The target was a DUF3768 domain-containing protein from Alphaproteobacteria.

Target sequence: MSTLDTDRDALQEMQDEHTARIRELNDAFRTRTGLIAPWIALGELVITRGVAAHGNDFINRALEEVRAFSEFTESNDPWGEHDFGVFALDGVTLNWKVDCYDEERETASPDASDPAQTRRVLTVMLAEEY

Starting binder sequence: MTLEEAFENFVKRAKEIFGDNFLGAEMIGSEYYILIFYIILEHTPEERKRLKEAYEIFKREVEAL

Structure prediction before any mutation:
Amino acid sequence: MSTLDTDRDALQEMQDEHTARIRELNDAFRTRTGLIAPWIALGELVITRGVAAHGNDFINRALEEVRAFSEFTESNDPWGEHDFGVFALDGVTLNWKVDCYDEERETASPDASDPAQTRRVLTVMLAEEY
Amino acid sequence: MTLEEAFENFVKRAKEIFGDNFLGAEMIGSEYYILIFYIILEHTPEERKRLKEAYEIFKREVEAL
Repeated sequence: MSTLDTDRDALQEMQDEHTARIRELNDAFRTRTGLIAPWIALGELVITRGVAAHGNDFINRALEEVRAFSEFTESNDPWGEHDFGVFALDGVTLNWKVDCYDEERETASPDASDPAQTRRVLTVMLAEEY
Repeated sequence: MTLEEAFENFVKRAKEIFGDNFLGAEMIGSEYYILIFYIILEHTPEERKRLKEAYEIFKREVEAL
């Protein structure tokens, strides 16, 4: 067994740990549980006008469904980051997604595993708006 | 001023920025770990810039406690 094979295994484990950290931060942000922020952080939840047109009760129930979502599979979450989901409410199909931006909310985060460099945005939308 | 008052000032500023598109906000944590989480309908780059300014004010108020 060569040292190159051992180095490849170590690199893969580091990448898996990085992905797991992103997943944990995405989950904590979406569910608003656990400690994920630096001293002070800003988070954003965006609701599309299509979702809002269903009324305030629908909005509140959709947000609870997003908060409680746990049905991740290899087919719907192939990268393991827990950053997207699909659910139904009252016969309406919705999507949610977490996007990781830089601190200015202008471009992608330099490192989504580092909450100090990352502005997380959760968007709840109709499936047809995706 | 208290942490709660600083948060209420942030909410007031956010409501002025977004009007009816502002659906609410939550403060999660304590003086050591704070996440401000706001809920809005779709917004514009100008509204985001104004909100960033409101957030910077909130941070300064909390840091002065």

All the structures, and every gain, loss or tie described here, were computed rather than measured.

The first step introduced Arg48Thr and Glu63Val into the starting binder, and the prediction was essentially unchanged. Both positions lay in the binder's second helix. Thr48 still touched target Arg105, without placing a positive charge beside it, while Val63 gave up the contact with target Trp39. The effects may have been small or may have cancelled. The starting binder remained the template, meaning the best design so far and the basis for the next step.

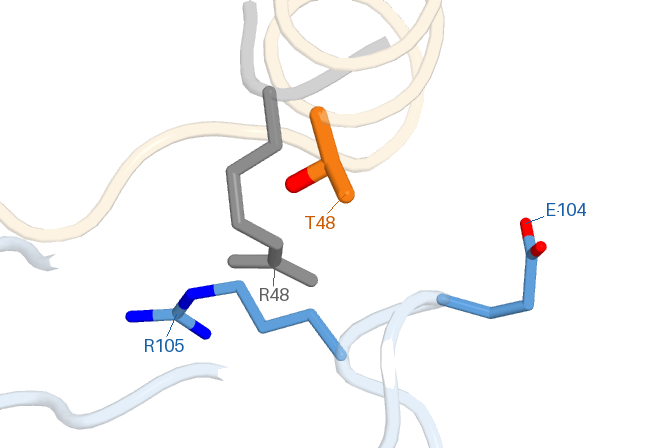
Arg48Thr beside target Glu104 and Arg105, with the old side chain in gray, the new one in orange and target residues in blue. Here and below, any dashes link polar atoms that lie close in one sampled model; the description keeps to bonds found in a majority of the models.

Phe37Asp, in the binder's second strand, came out far behind in the prediction. The phenyl ring had rested against target Phe29, Arg32, Gly43 and Leu45, whereas the mutant could not be placed reliably. Burying a carboxylate in this largely nonpolar patch was probably too costly, even with an arginine nearby.

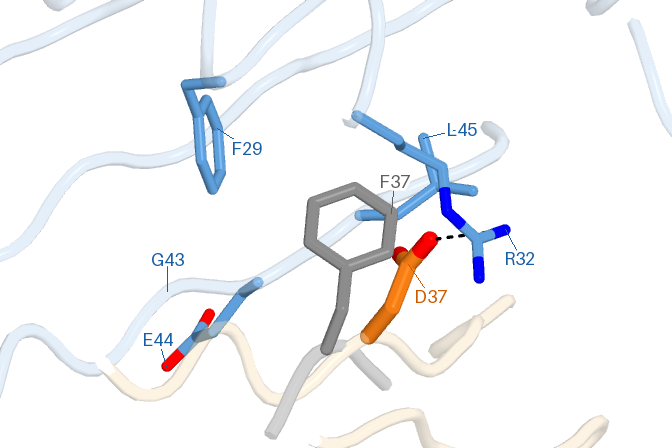
Phe37Asp among target Phe29, Arg32, Gly43 and Leu45.

Ile36Phe with Glu42Gln was predicted to make little difference and was not kept. In the second strand, Phe36 retained contact with target Leu42 but lost the backbone hydrogen bonds to target Ala41 and Gly43. In the following loop, binder residue 42 traded target Thr48 for Arg49.

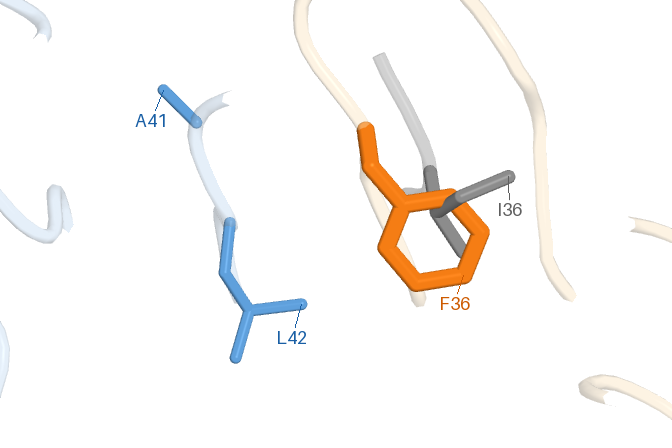
Ile36Phe next to target Ala41 and Leu42.

The next pair, Tyr32Leu and Tyr55Lys, was expected to hurt. From the second helix, Tyr55 had lain against target Ile40, Ala41 and Leu42 and hydrogen-bonded to their backbone. Lysine lost those bonds and the Ile40 contact. The binder shifted, and its loop residue Leu32 engaged target Ile40 and Ala41. Losing Tyr55 was a plausible cause, though neither mutation was tested alone.

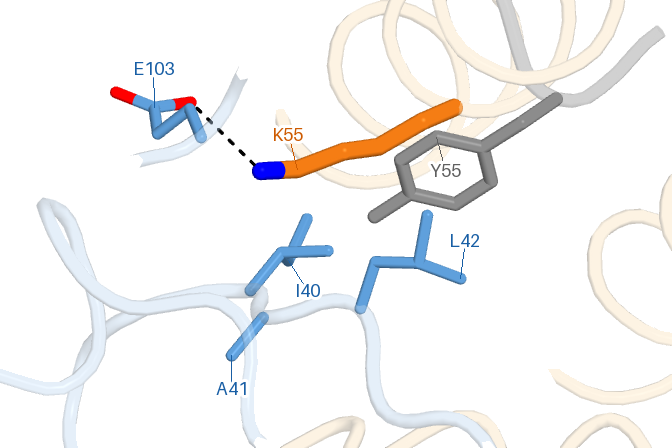
Tyr55Lys with target Ile40, Ala41, Leu42 and Glu103.

Leu23Ala also fell behind in the prediction. This leucine, in the binder's first strand, had only grazed target Ile47, and alanine made no lasting contact. So small a change at the interface did not readily explain the result; the leucine may have supported the binder's own fold.

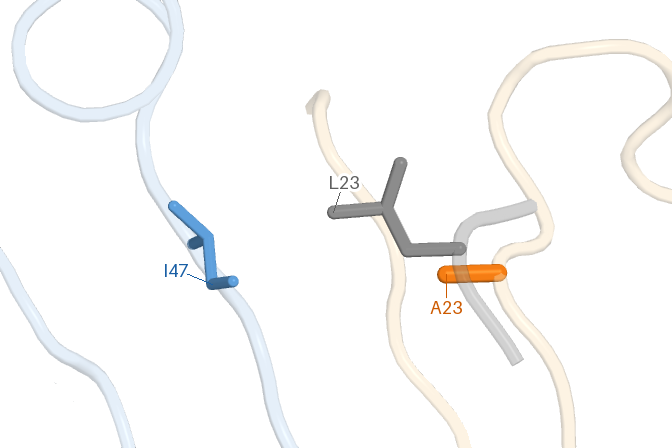
Leu23Ala near target Ile47.

With Phe37Ala, the prediction came out about level, and the template kept its phenylalanine. The ring's packing disappeared, but Ala37 made backbone hydrogen bonds to target Gly43 and Leu45. Set beside Phe37Asp, this suggested that the patch could tolerate a small nonpolar group much more readily than a negative charge.

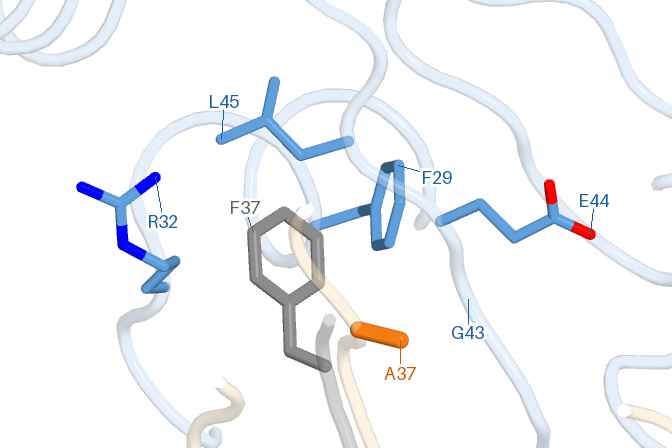
Phe37Ala facing target Phe29, Arg32, Gly43 and Leu45.

Combining Phe10Ser with Glu42Lys was expected to hurt badly, and no dependable model of the complex emerged. Phe10, in the binder's first helix, had just brushed target Leu42, while binder Glu42 had leaned on target Thr48. Serine might have weakened the binder's core, or lysine might have been repelled by target Arg49. This step could not separate the two.

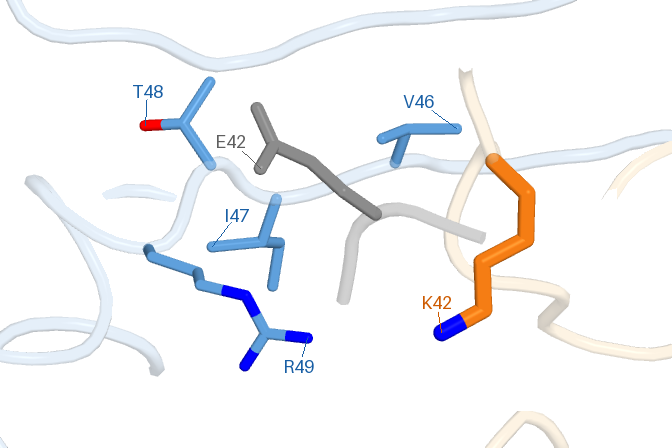
Glu42Lys, overlaid on the template's pose, near target Ile47, Thr48 and Arg49.

Tyr32Val was about neutral in the prediction and was not carried forward. This binder loop position exchanged a glancing contact with target Trp39 for packing against target Leu35 and Ala37. New contacts alone did not guarantee a predicted gain.

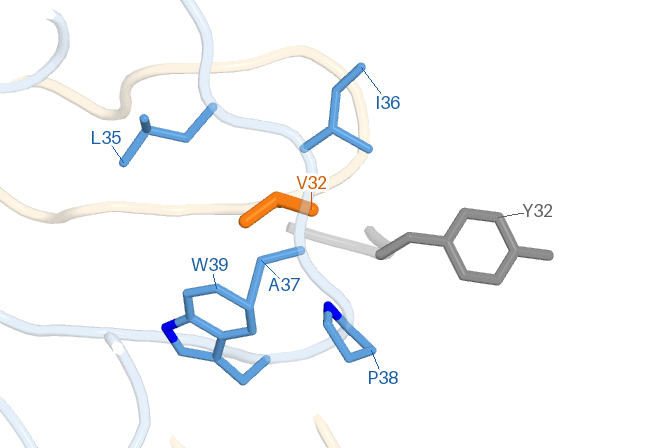
Tyr32Val near target Leu35, Ala37 and Trp39, with the old binder overlaid on the new pose.

Ile39Asn put the design behind the template in the prediction. From the second strand, isoleucine had nestled against target Leu45 and Ile47, whereas asparagine only skimmed target Ile47, Thr48, Arg49 and Ala52. The binder moved, and its His43 lost a hydrogen bond to target Glu44. A polar amide seemed a poor match for this hydrophobic surface.

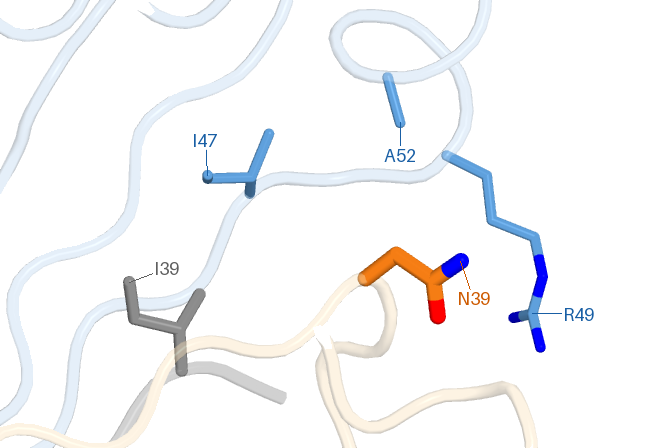
Ile39Asn near target Ile47, Arg49 and Ala52, with the old binder overlaid on the new pose.

Ile40Gly, one residue along, produced a computed near tie, so the template stayed. Binder residue 40 kept its backbone hydrogen bond to target Ile47 but lost the one to Leu45, and the pose shifted. This position had worked through its main chain, which may explain why its side chain was dispensable.

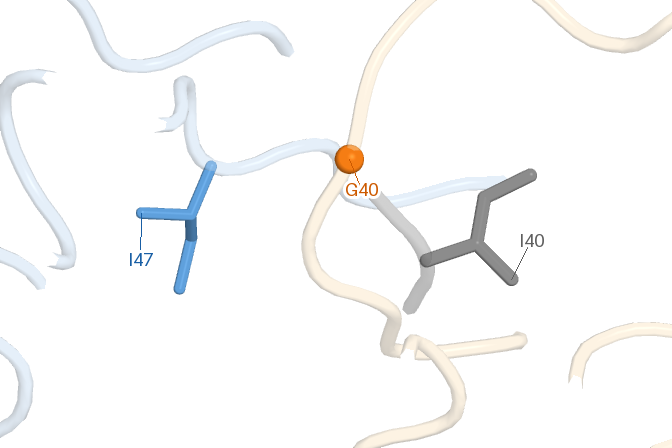
Ile40Gly beside target Ile47, with the old binder overlaid on the new pose.

Tyr32Pro together with Leu41Ile came out ahead in the prediction. Pro32 settled against target Trp39, which tyrosine had hardly reached. At the far end of the second strand, Ile41 met target Arg49 and Ala52 instead of Ile47. Nearby, binder Ile39 reached target Leu63 and binder Glu42 reached target Arg49, although binder His43 lost its hydrogen bond to target Glu44. Proline may have steadied the loop, and beta-branched isoleucine generally suits a strand, but neither could be credited alone. Both mutations entered the template.

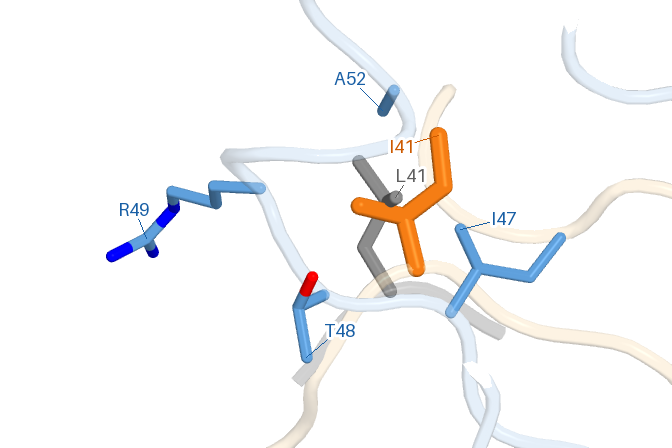
Leu41Ile among target Ile47, Thr48, Arg49 and Ala52.

Phe37Asp was then tried on this new template and landed far behind in the prediction. Once more, a ring seated on target Phe29, Arg32, Gly43 and Leu45 gave way to a complex with no reliable placement, reinforcing the inference that this patch disfavored a carboxylate.

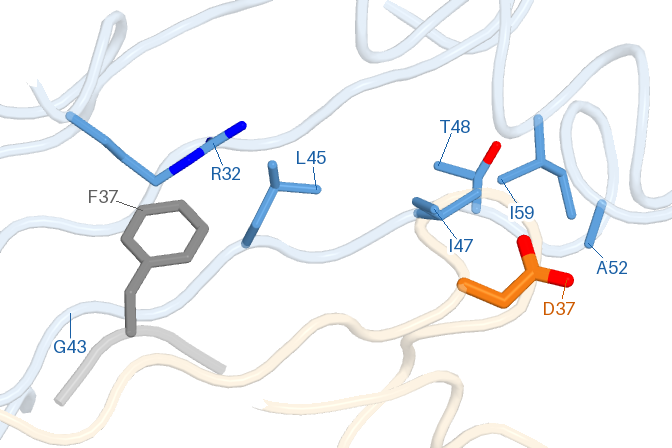
Phe37Asp, overlaid on the template's pose, with target Arg32, Gly43, Leu45 and Ile47.

Glu26Tyr and Glu42His were expected to hurt considerably as a pair. In the binder's first strand, Tyr26 still touched target Arg32 but could not replace glutamate's salt bridge. Binder His42 stayed against target Arg49 but lost the contact with target Thr48 and the backbone hydrogen bond to target Ile47. Each mutation removed a negative charge near an arginine. The earlier tolerance of Gln42 pointed toward position 26, but only tentatively, since that was another double mutant on another template.

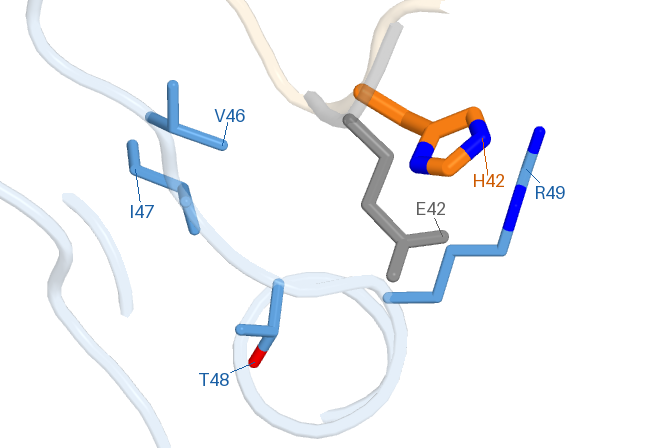
Glu42His alongside target Val46, Ile47, Thr48 and Arg49.

For Phe10Pro, the prediction dropped far behind, with no trustworthy pose. The faint contact between binder Phe10 and target Leu42 could hardly account for this. Proline disrupts helices, and both designs lacking Phe10 fared badly, so the ring probably mattered to the binder's fold.

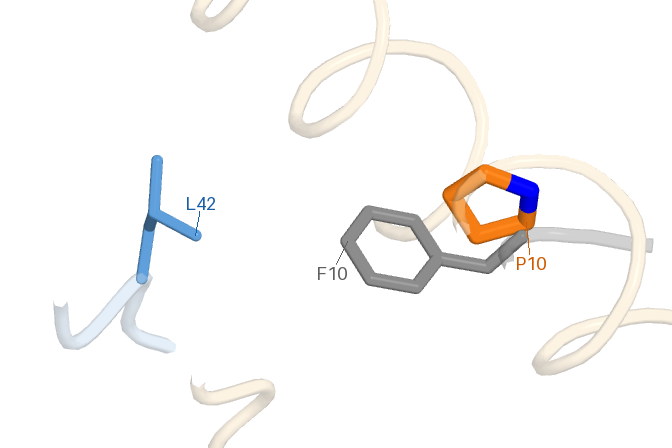
Phe10Pro near target Leu42.

Ile34Phe left the prediction roughly where it was and was not adopted. At the start of the second strand, Phe34 lay against target Ile40 and kept the backbone hydrogen bond to target Ala41, but not the one to Trp39. Binder Phe58 and Lys59 lost touch with target Ile40, so the larger ring appeared mainly to redistribute contacts.

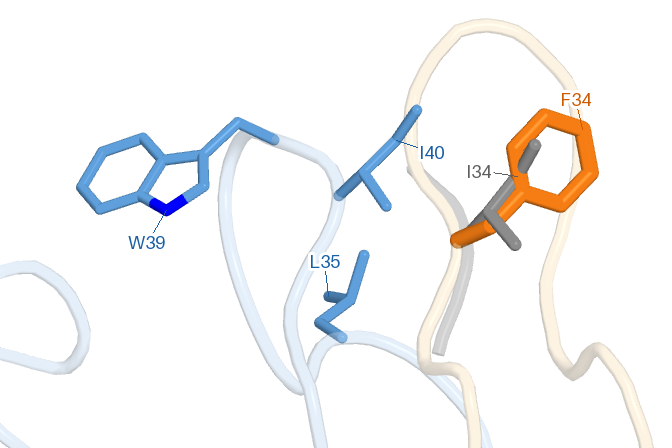
Ile34Phe with target Leu35, Trp39 and Ile40.

Ile40Val was expected to help, and it joined the template. Binder Val40 preserved the backbone hydrogen bonds to target Leu45 and Ile47 while giving up a contact with target Val46. Binder His43 regained its hydrogen bond to target Glu44 and also packed against it. Since glycine had been neutral on the earlier template, smaller size alone was an unlikely explanation. Valine may have eased the fit while keeping the branching that favors a strand.

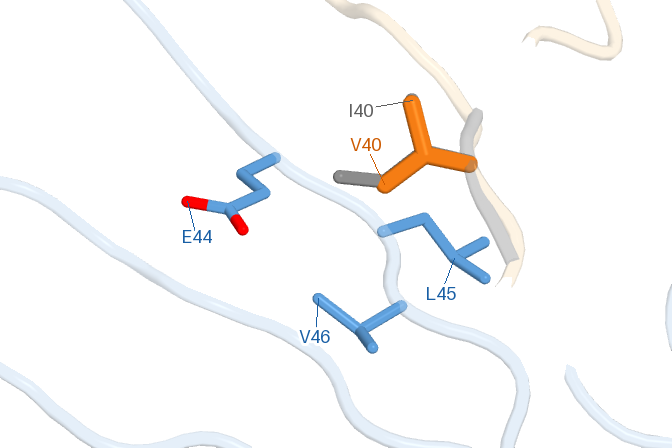
Ile40Val beside target Glu44, Leu45 and Val46.

The mutation Tyr33Glu moved ahead in the prediction and was carried into the template. In the binder's loop, tyrosine had touched target Ile36, Ala37 and Pro38, while glutamate touched target Leu35 and Pro38. No salt bridge appeared, so the benefit may have come from better seating of its neighbors. Binder Pro32 gained a backbone hydrogen bond to target Ile40, binder Ile34 packed against that same residue, and binder Leu35 reached target Ile36.

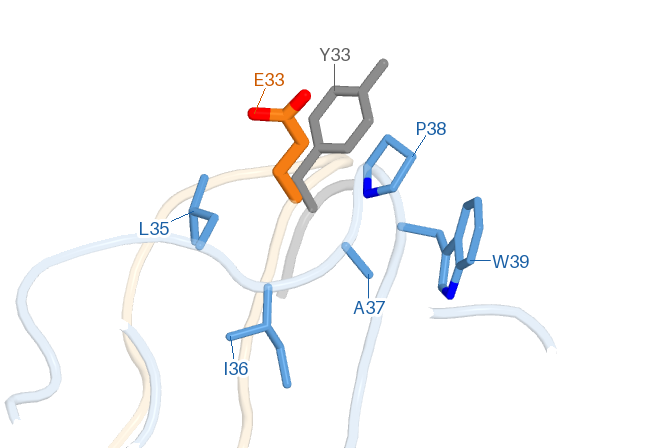
Tyr33Glu along the target loop from Leu35 to Trp39.

Leu51Arg, in the second helix, came out far behind in the prediction and was discarded. Leucine had rested on target Leu42. Arginine instead touched target Val46 and formed a salt bridge with target Glu44, but it also brought its charge close to target Arg105, with which binder Arg48 lost contact. Repulsion and lost hydrophobic packing probably outweighed the new salt bridge.

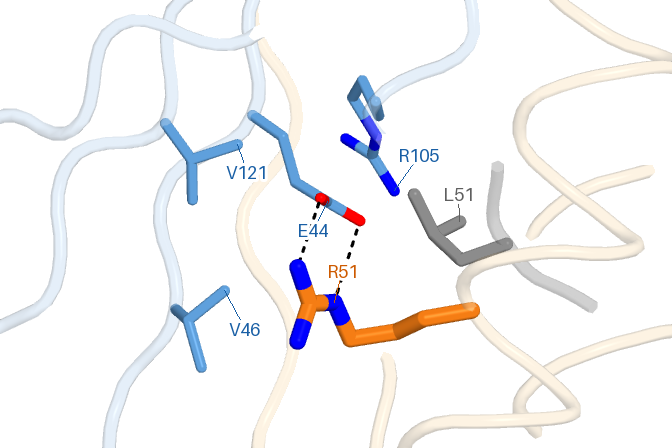
Leu51Arg near target Glu44, Val46 and Arg105, with the old binder overlaid on the new pose.

The best design overall carried Tyr32Pro, Tyr33Glu, Ile40Val and Leu41Ile. It came out far ahead of the starting binder in the prediction, with a confidently modelled interface.

Final binder sequence: MTLEEAFENFVKRAKEIFGDNFLGAEMIGSEPEILIFYIVIEHTPEERKRLKEAYEIFKREVEAL

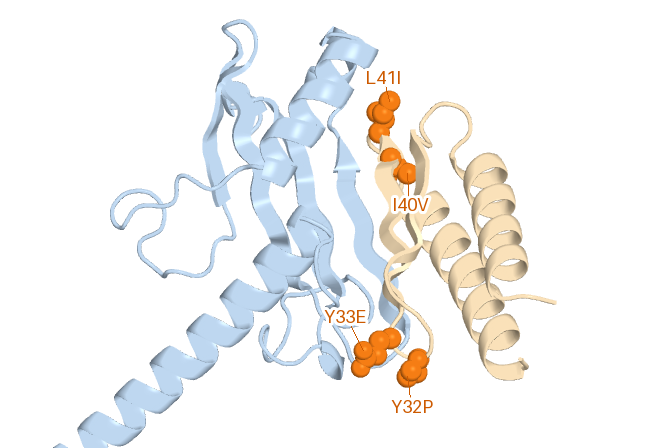
The final complex, with the target in pale blue, the binder in pale orange and the side chains that differ from the start as orange spheres.

Against this target, the predictions favored a binder strand paired with the target's backbone from Trp39 to Ile47, through hydrogen bonds from binder positions 32, 34, 36, 38, 40 and 42. The preferred side chains along that strand were mostly hydrophobic: a nonpolar residue at 37, where phenylalanine or alanine served, isoleucine at 39 facing target Leu45 and Leu63, and valine at 40. Binder Pro32 and Ile41 were favored as a pair, and glutamate was preferred to tyrosine at 33.

In the favored design, the second helix covered target Ile40 and Leu42 with Leu51, Tyr55, Phe58 and Val62, the tyrosine also bonding to the target's backbone. Complementary charges lined the edges, pairing binder Glu26, Glu42 and Lys52 with target Arg32, Arg49 and Glu104, respectively, although no step isolated their contributions.

The predictions argued most strongly against aspartate at binder position 37, arginine at 51 and proline at 10, and against the pairs Glu26Tyr with Glu42His and Phe10Ser with Glu42Lys. They also disfavored asparagine at 39 and Tyr32Leu with Tyr55Lys. Finally, they favored keeping binder Phe10 and Leu23, large hydrophobic residues that scarcely met the target but may have held the binder in shape.